The target was an SDR family NAD(P)-dependent oxidoreductase from Aeromicrobium.

Target sequence: MAADRIVVGSAGDDTGARTIARRLRDEGHEIVFVGGRQSPEQLAATAVAEDAVRVVVDAGSSDAQRVRDALHALGAGDITVEPAV

Starting minibinder: SPNLIESRQTNAELAGESAKVLAKVEKAEAEGGSASKETLKQIDELFEQFKQLLLAIIPFIATEPPYKEEFLELLAQVRKVVKALRKAKDANS

Here is the predicted structure of the unmutated complex.
């Protein structure tokens, strides 16, 4: 079966997120790269719509928590959120 | 509230359309083929509609509206159908 789907994006510039997406793709994960300029709400909505198991946010821990809060509001707290690194 | 009622109607419509498209894929697979290019496009359009619905409801749900739990149960049903659509699209791509 295919590897778990991971949404990768950034609230700002997408340079770091591109590097992270490439690394995760090389590790065998299926990546949904949404680019930069994504709100926490956009990342959460994308993760639910794409049936992702994980969101990797190239941003600080406060952005990761805002994505978790948005996922919780949708009843999708089973989707994990990690800040980049 | 009017926003919650409107969102319930949109959820129900999305669930219905998603089920119809899933049935098309299942029929094609049962006949030994794969989903048509048009059906795969319909799936992508449904994914975008679902994403837009989710964006619209996040700030509304955060206000703790009445009947929130009923709405989230319906949303969970839509999410299940969309997951099946995603799986079907992956198998046909």
């Amino acid at each position: 079966m295919a590897a778990d789907r991971i949404v990768v994006g950034s609230a700002g510039d997408d340079t770091g997120a591109r590097t992270i997406a490439r690394r995760l793709r090389d590790e065998g994960h299926e990546i949904v790269f949404v680019g930069g300029r994504q709100s926490p709400e956009q990342l959460a909505a994308t993760a639910v719509a794409e049936d992702a198991v994980r969101v990797v946010v190239d941003a600080g821990s406060s952005d990761a928590q805002r994505v978790r809060d948005a996922l919780h509001a949708l009843g999708a707290g089973d989707i994990t959120v990690e800040p980049a690194v | 509230s009017p926003n919650l009622i409107e969102s319930r109607q949109t959820n129900a419509e999305l669930a219905g359309e998603s089920a119809k498209v899933l049935a098309k894929v299942e029929k094609a697979e049962a006949e030994g083929g794969s989903a048509s290019k048009e059906t795969l496009k319909q799936i992508d359009e449904l994914f975008e509609q679902f994403k837009q619905l989710l964006l619209a409801i996040i700030p509304f749900i955060a206000t703790e509206p009445p009947y929130k739990e009923e709405f989230l149960e319906l949303l969970a049903q839509v999410r299940k159908v969309v997951k099946a659509l995603r799986k079907a699209k992956d198998a046909n791509s």

All structures and binding outcomes here were computed, and none was measured in an assay.

The first candidate carried Lys51Leu, Leu54Asp and Leu55Lys in the binder's second helix. All three original residues lay against target Ala45, with Lys51 also reaching Thr46 and Ala49, Leu54 reaching Val48 and Ala49, and Leu55 reaching Glu41 and Gln42. The target was predicted to find this a far looser partner, so the starting design remained the template. No reliable pose emerged, plausibly because charges had replaced leucines facing a largely nonpolar surface.

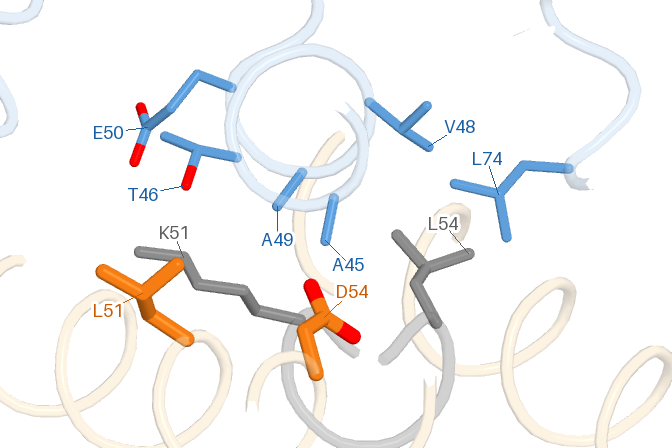
Lys51Leu and Leu54Asp are shown with old side chains gray, new ones orange, and target residues including Ala45, Val48 and Ala49 blue. Throughout, dashed lines are the polar contacts of just the one model drawn; a bond that most other predictions lack is treated as absent in the text.

The second candidate combined Phe50Tyr, Ile61Tyr and Arg79Gln. Phe50 grazed target Ala49 and Ile61 grazed Ala73, while Arg79, in the third helix, rested on target Val48 and Ala76 and formed a salt bridge with Asp78. With these mutations in place, predicted binding was weaker than the template's. Tyr61 settled against target Ala73, but Gln79 kept only glancing contacts, and losing arginine's reach and charge probably outweighed that gain.

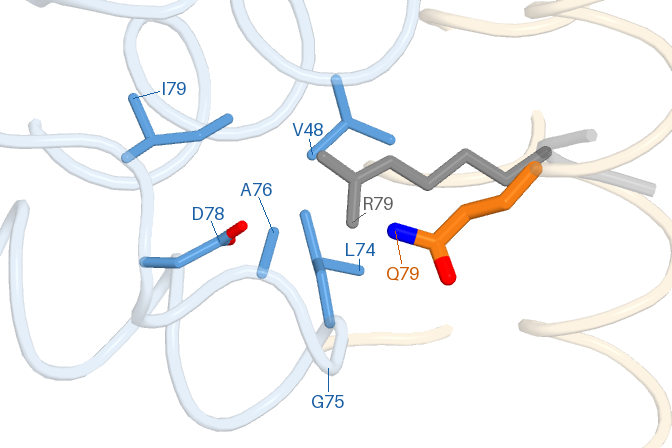
Arg79Gln appears beside target Val48, Ala76 and Asp78.

Phe47Leu, Lys51Ala and Lys83His altered a light contact with target Ala49, the packing around Ala45 and a salt bridge to Asp51, respectively. This candidate behaved as a severely compromised binder in the prediction. Leu47 and Ala51 only brushed the target, and His83 made a hydrogen bond to Asp51. Reduced packing and the missing charge pair were plausible causes.

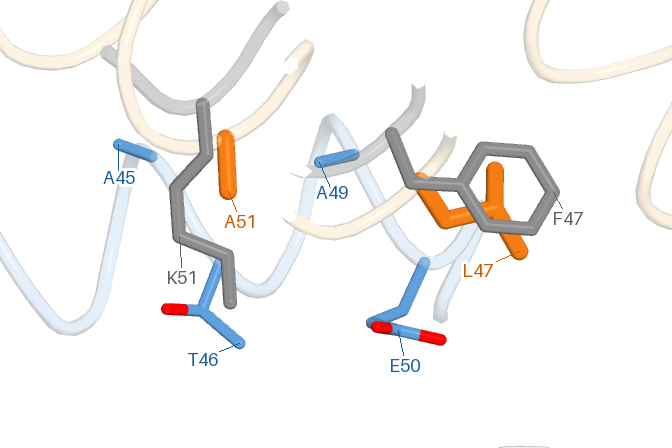
Lys51Ala and Phe47Leu are drawn with target Ala45, Thr46, Ala49 and Glu50.

Next came Leu54Phe, Leu72Tyr and Arg86Lys. Leu54 sat on the patch around target Val48, Leu72 met Leu74, and Arg86 lay against Arg5 and Asp51 while pairing with Glu50. The target was expected to hold this candidate far more loosely. It could not be placed with confidence, perhaps because the aromatic rings crowded sites that had accommodated leucine.

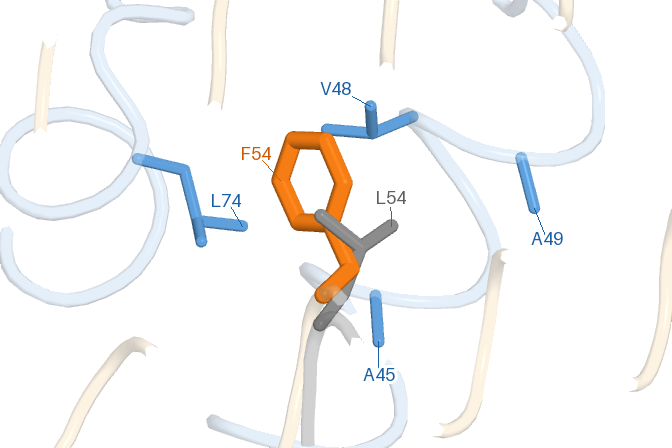
Leu54Phe is overlaid on the template's pose near target Ala45, Val48 and Ala49.

Leu55Pro, Ile61Arg and Lys83Met replaced the leucine against target Glu41, Gln42 and Ala45, the isoleucine near Ala73 and the lysine paired with Asp51. Computed binding was much weaker, with no dependable pose. Proline may have disrupted the second helix, and methionine could not supply a salt bridge.

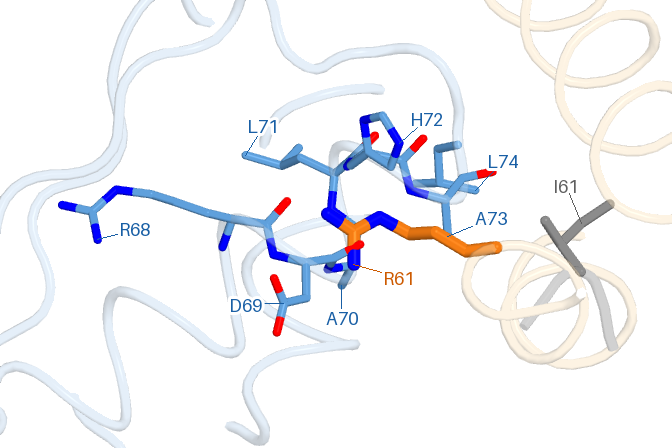
Ile61Arg is overlaid on the template's pose near target Ala73 and Leu74.

In the candidate with Ile57Ala, Ile58Val and Arg79Lys, Ile57 had made no lasting contact, Ile58 had touched target Glu41 and Leu74, and Arg79 had bridged to Asp78. It was modelled as a much poorer binder. Val58 retained only target Leu74, while Lys79 met Val48 and the Gly75 backbone but missed Asp78, suggesting that positive charge alone did not reproduce arginine's contacts.

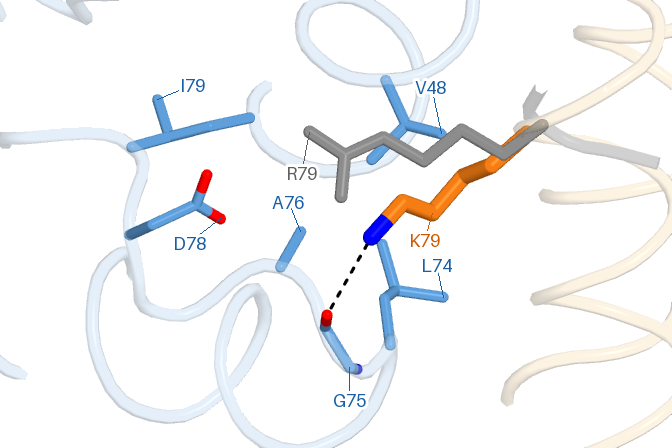
Arg79Lys appears with target Val48, Gly75 and Asp78.

Ile58Leu and Arg79Glu again changed the residues facing target Leu74 and Asp78. The prediction made this a far looser partner, without a trustworthy pose. Repulsion between the new glutamate and target Asp78 was a likely contributor.

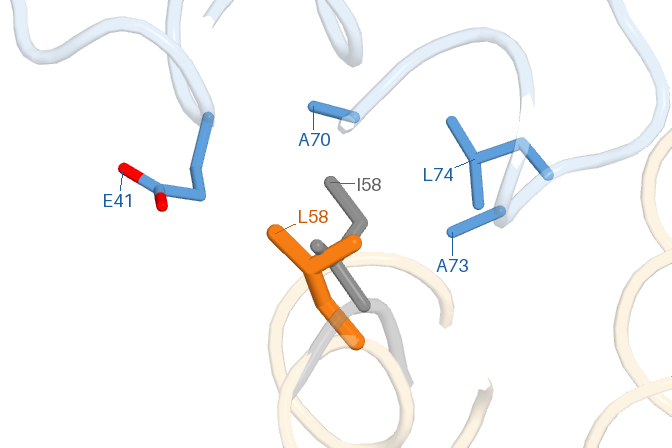
Ile58Leu is superimposed on the template's pose beside target Glu41 and Leu74.

Asn11Phe changed a first-helix residue with no stable target contact, and Phe47Leu changed one that skimmed target Ala49. With both in place, predicted binding was stronger, and this candidate became the template. Phe11 stayed off the interface and Leu47 still only skimmed Ala49, so the contacts did not explain the gain. Phe47Leu now seemed an unlikely cause of the third candidate's decline.

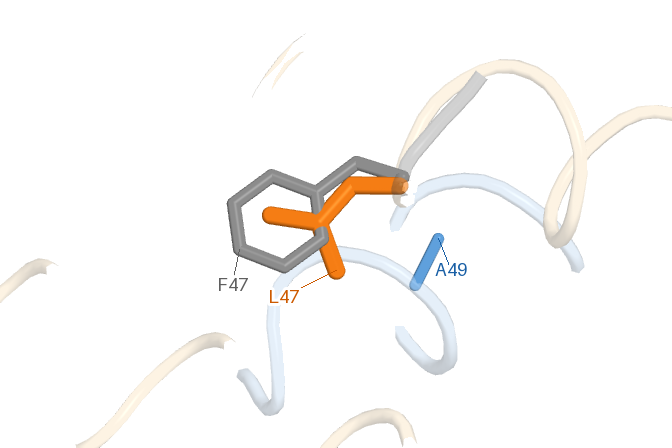
Phe47Leu is shown near target Ala49.

On this template, Leu55Arg, Leu72Met and Arg79Leu replaced residues that lay against target Glu41, Gln42 and Ala45, brushed Ala73 and Gly75, and paired with Asp78, respectively. The candidate behaved as a badly compromised binder in the model. In a different pose, Arg55 paired with target Glu50, Met72 met Glu41 and Leu74, and Leu79 kept only Val48. These contacts apparently could not replace the original arrangement.

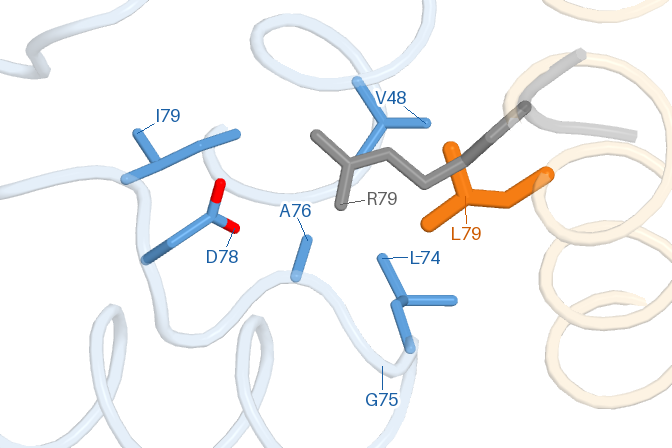
Arg79Leu is drawn with target Val48, Leu74 and Asp78.

Leu54Met, Arg79Ile and Asp90Pro followed. Leu54 had touched target Ala45, Val48 and Leu74, Arg79 had paired with Asp78, and Asp90 had paired with Arg5 while lying near the like-charged Glu30. The target was predicted to find this an essentially unchanged partner, and the template was kept. The binder sat differently, with Met54 on target Ala49, Ile79 on Val48 and Leu74, and Pro90 disengaged. Nonpolar packing may have offset the lost salt bridges.

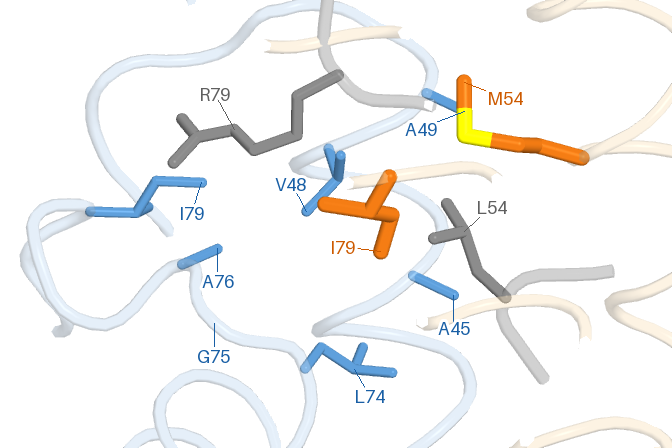
Arg79Ile and Leu54Met appear with target Val48, Ala49 and Leu74.

Ile58Met, Leu72Phe and Lys83Leu altered the packing on target Glu41 and Leu74, a light touch on Ala73 and Gly75, and the Asp51 salt bridge. With them, computed binding was far weaker than the template's. Met58 added target Ala70, but Phe72 and Leu83 made only marginal contacts. Leucine was probably a poor partner for that aspartate.

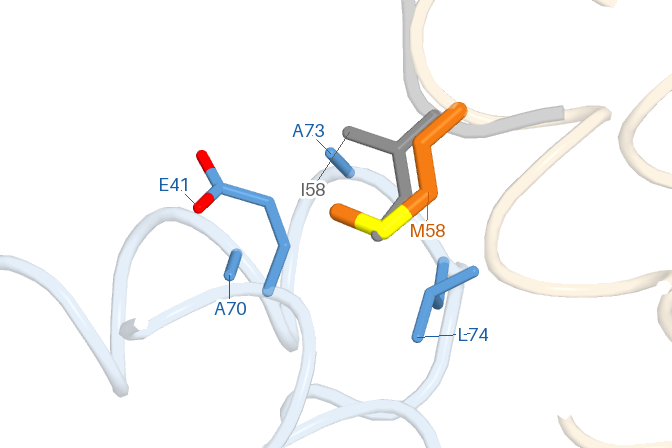
Ile58Met is shown beside target Glu41, Ala70 and Leu74.

Another candidate carried Leu47Lys, Arg79Ile and Arg86Gly. Leu47 had grazed target Ala49, Arg79 had bridged to Asp78, and Arg86 to Glu30 and Glu50. It was modelled as a greatly impaired binder. The pose changed, Ile79 again met target Val48 and Leu74, and Lys47 and Gly86 lost contact. Since Arg79Ile had been tolerated once, suspicion fell on its companions, especially glycine, which removed salt bridges and may have loosened the helix.

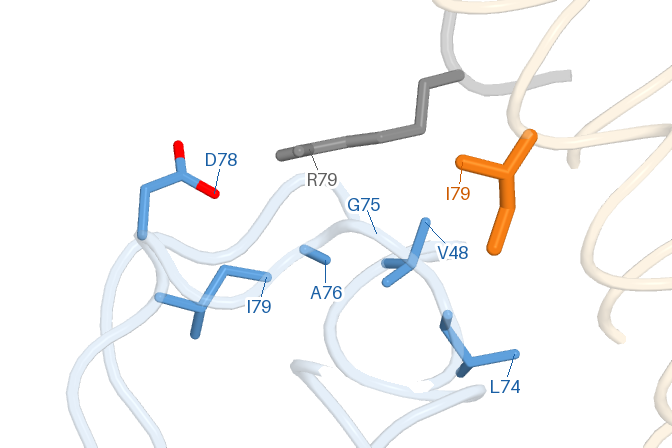
Arg79Ile is drawn near target Val48, Leu74 and Asp78.

Arg79Lys, Val82Ile and Arg86Thr changed both salt-bridging arginines of the third helix and the valine against target Ala49. The target was expected to find this a much looser partner. Ile82 added target Val48, but Lys79 again reached the Gly75 backbone instead of Asp78, and Thr86 merely rested on Asp51. The added packing seemingly could not repay the lost charge pairs.

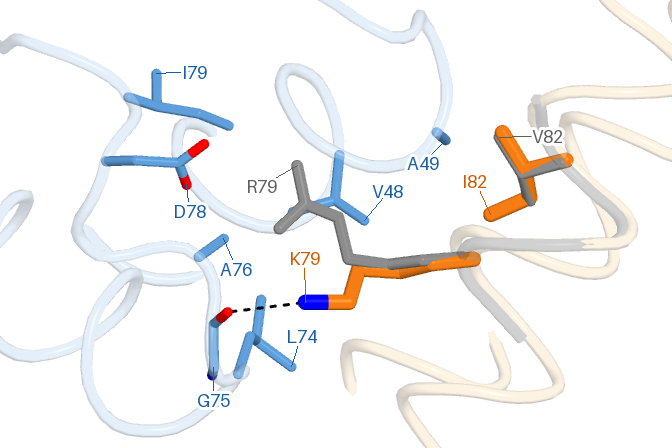
Arg79Lys and Val82Ile appear with target Val48, Ala49, Gly75 and Asp78.

Ser18Ala and Ala28Glu in the first helix, with Val78Ala in the third, changed residues lacking any persistent target contact. Predicted binding was stronger, and this candidate became the template. The new residues also stayed off the target, but the pose shifted: binder Lys51 left target Ala45 and Thr46 for a salt bridge with Glu50, and Leu54 moved from Ala45 to Ala49. An indirect effect through the binder's helices was possible, though no single mutation could be credited.

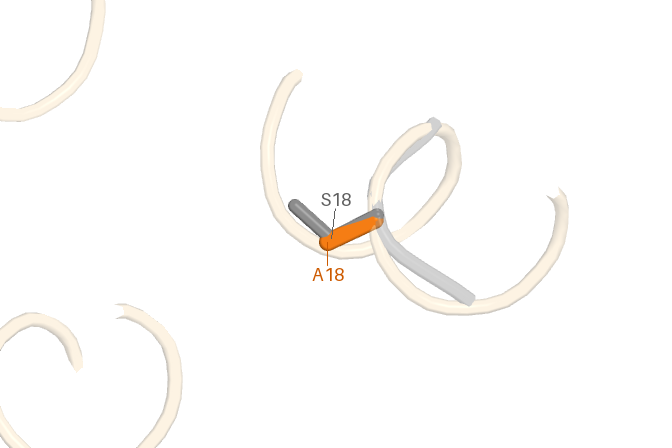
Ser18Ala is shown with the old binder overlaid on the new pose and no target residue close enough to draw.

Arg79Leu, Lys83His and Arg86Lys then replaced the basic residues paired with target Asp78 and Asp51. This candidate behaved as a severely compromised binder in the calculation. In a shifted pose, Leu79 lay on target Val48 and Leu74, His83 lost contact, and Lys86 retained the Asp51 bridge. Poorer pairing with the aspartates was the likely cost.

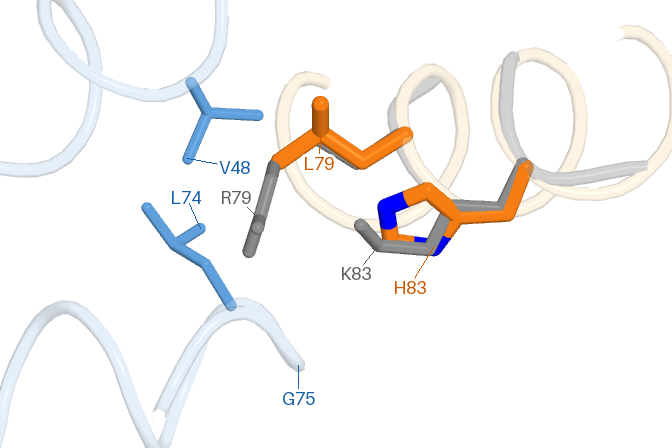
Arg79Leu and Lys83His appear near target Val48, Leu74 and Gly75, with the old binder overlaid on the new pose.

Ile61Leu, Leu72Ile and Leu75Phe surrounded target Leu74, which Ile61 grazed and both leucines pressed against, with Leu75 also meeting Val48. The target was predicted to hold this candidate far more loosely. Leu61 and Phe75 kept their predecessors' partners, but Ile72 only brushed target Ala73, and Val48 lost binder Ile58 while gaining Leu54. Shape, as well as nonpolar character, appeared to matter here.

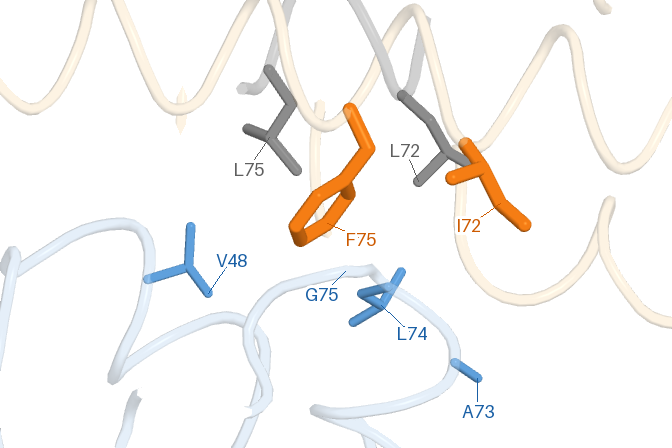
Leu75Phe and Leu72Ile are drawn with target Val48, Ala73 and Leu74.

Leu55Ala, Leu72Ile and Arg79Tyr replaced the leucines on target Ala49 and Leu74 and the arginine spanning Val48, Gly75, Ala76 and Asp78. With these mutations, modelled binding was much weaker. The pose shifted, Ala55 scarcely reached target Ala49, Ile72 moved to Glu41, and Tyr79 packed without a salt bridge. Binder Lys83 also lost its bridge to target Asp51, probably compounding the damage.

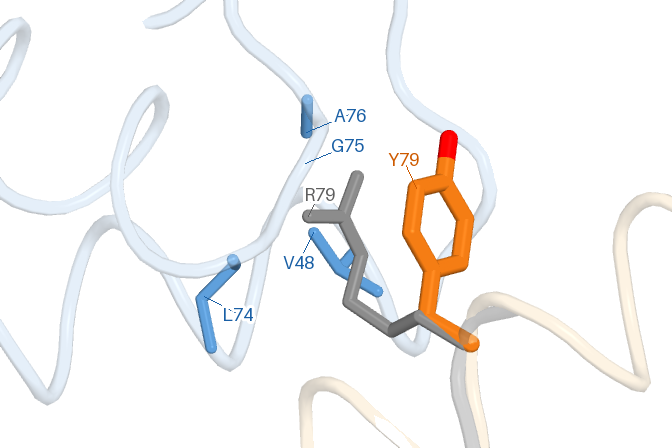
Arg79Tyr appears by target Val48, Gly75 and Ala76, with the old binder overlaid on the new pose.

Lys51Tyr, Leu75Asn and Arg79Ser changed the partners of target Glu50, of Val48 and Leu74, and of Asp78. The candidate was computed to be a far poorer binder and had no reliable pose. Removing charge pairs while putting a polar amide on the nonpolar patch probably undermined both kinds of contact.

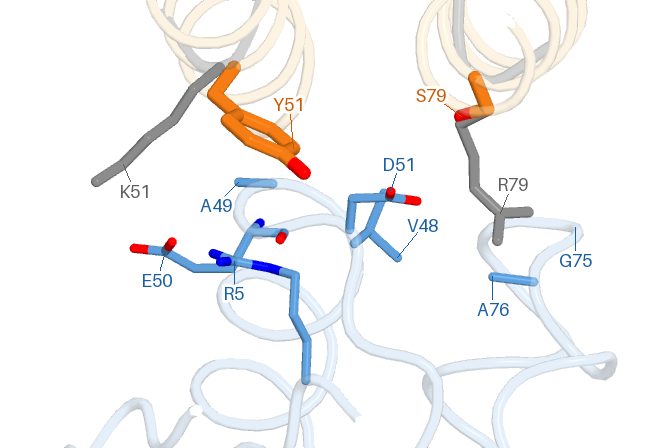
Arg79Ser and Lys51Tyr are overlaid on the template's pose near target Val48, Glu50 and Ala76.

Ala30Lys, Leu54Met and Asp90Asn changed a leucine on target Ala49 and two residues without steady contacts in this template. The target was predicted to find this a tighter partner, and the mutations were kept. Met54 reached both target Val48 and Ala49, Lys30 and Asn90 stayed clear, and binder Leu75 lost target Leu74. Flexible methionine may have fitted the patch better, although its effect was not isolated.

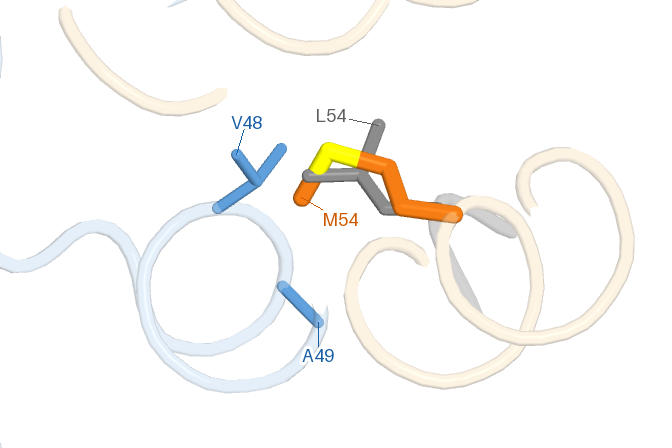
Leu54Met is shown against target Val48 and Ala49.

That candidate was the best overall, with a confidently modelled interface and far better predicted binding than the start. It carried Asn11Phe, Ser18Ala, Ala28Glu, Ala30Lys, Phe47Leu, Leu54Met, Val78Ala and Asp90Asn.

Final sequence: SPNLIESRQTFAELAGEAAKVLAKVEKEEKEGGSASKETLKQIDELLEQFKQLMLAIIPFIATEPPYKEEFLELLAQARKVVKALRKAKNANS

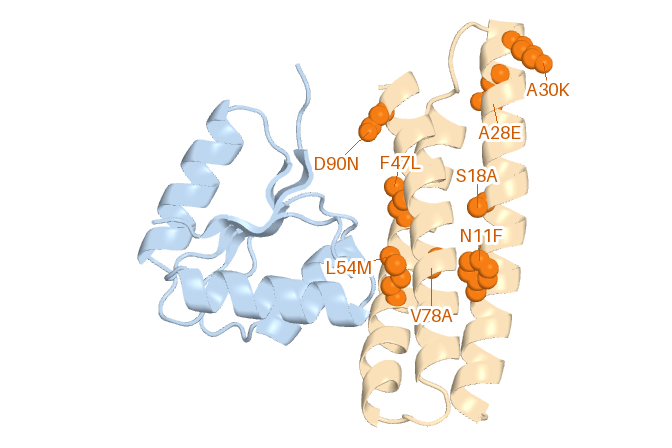
The final complex is shown with the target pale blue, the binder pale orange and the mutated side chains as orange spheres.

The predictions favored aliphatic side chains from the binder's second and third helices over target Ala45, Val48, Ala49 and Leu74: methionine or leucine at 54, isoleucine at 58, and leucine at 55, 72 and 75. Around that patch they favored long basic residues, with binder Lys51 pairing with target Glu50, Arg79 with Asp78, and Lys83 and Arg86 with Asp51, against which binder Val82 also rested. Arginine suited position 79 by combining packing, a backbone hydrogen bond and a salt bridge. Only one candidate without it held level, and in a different pose.

The predictions disfavored candidates that put charges, aromatic rings or proline into the nonpolar patch, reshaped positions 58 and 72, or gave up the bridges to target Asp51. Because mutations always came in groups, these preferences remained inferences. Every predicted gain left the four basic residues intact and included changes away from the interface.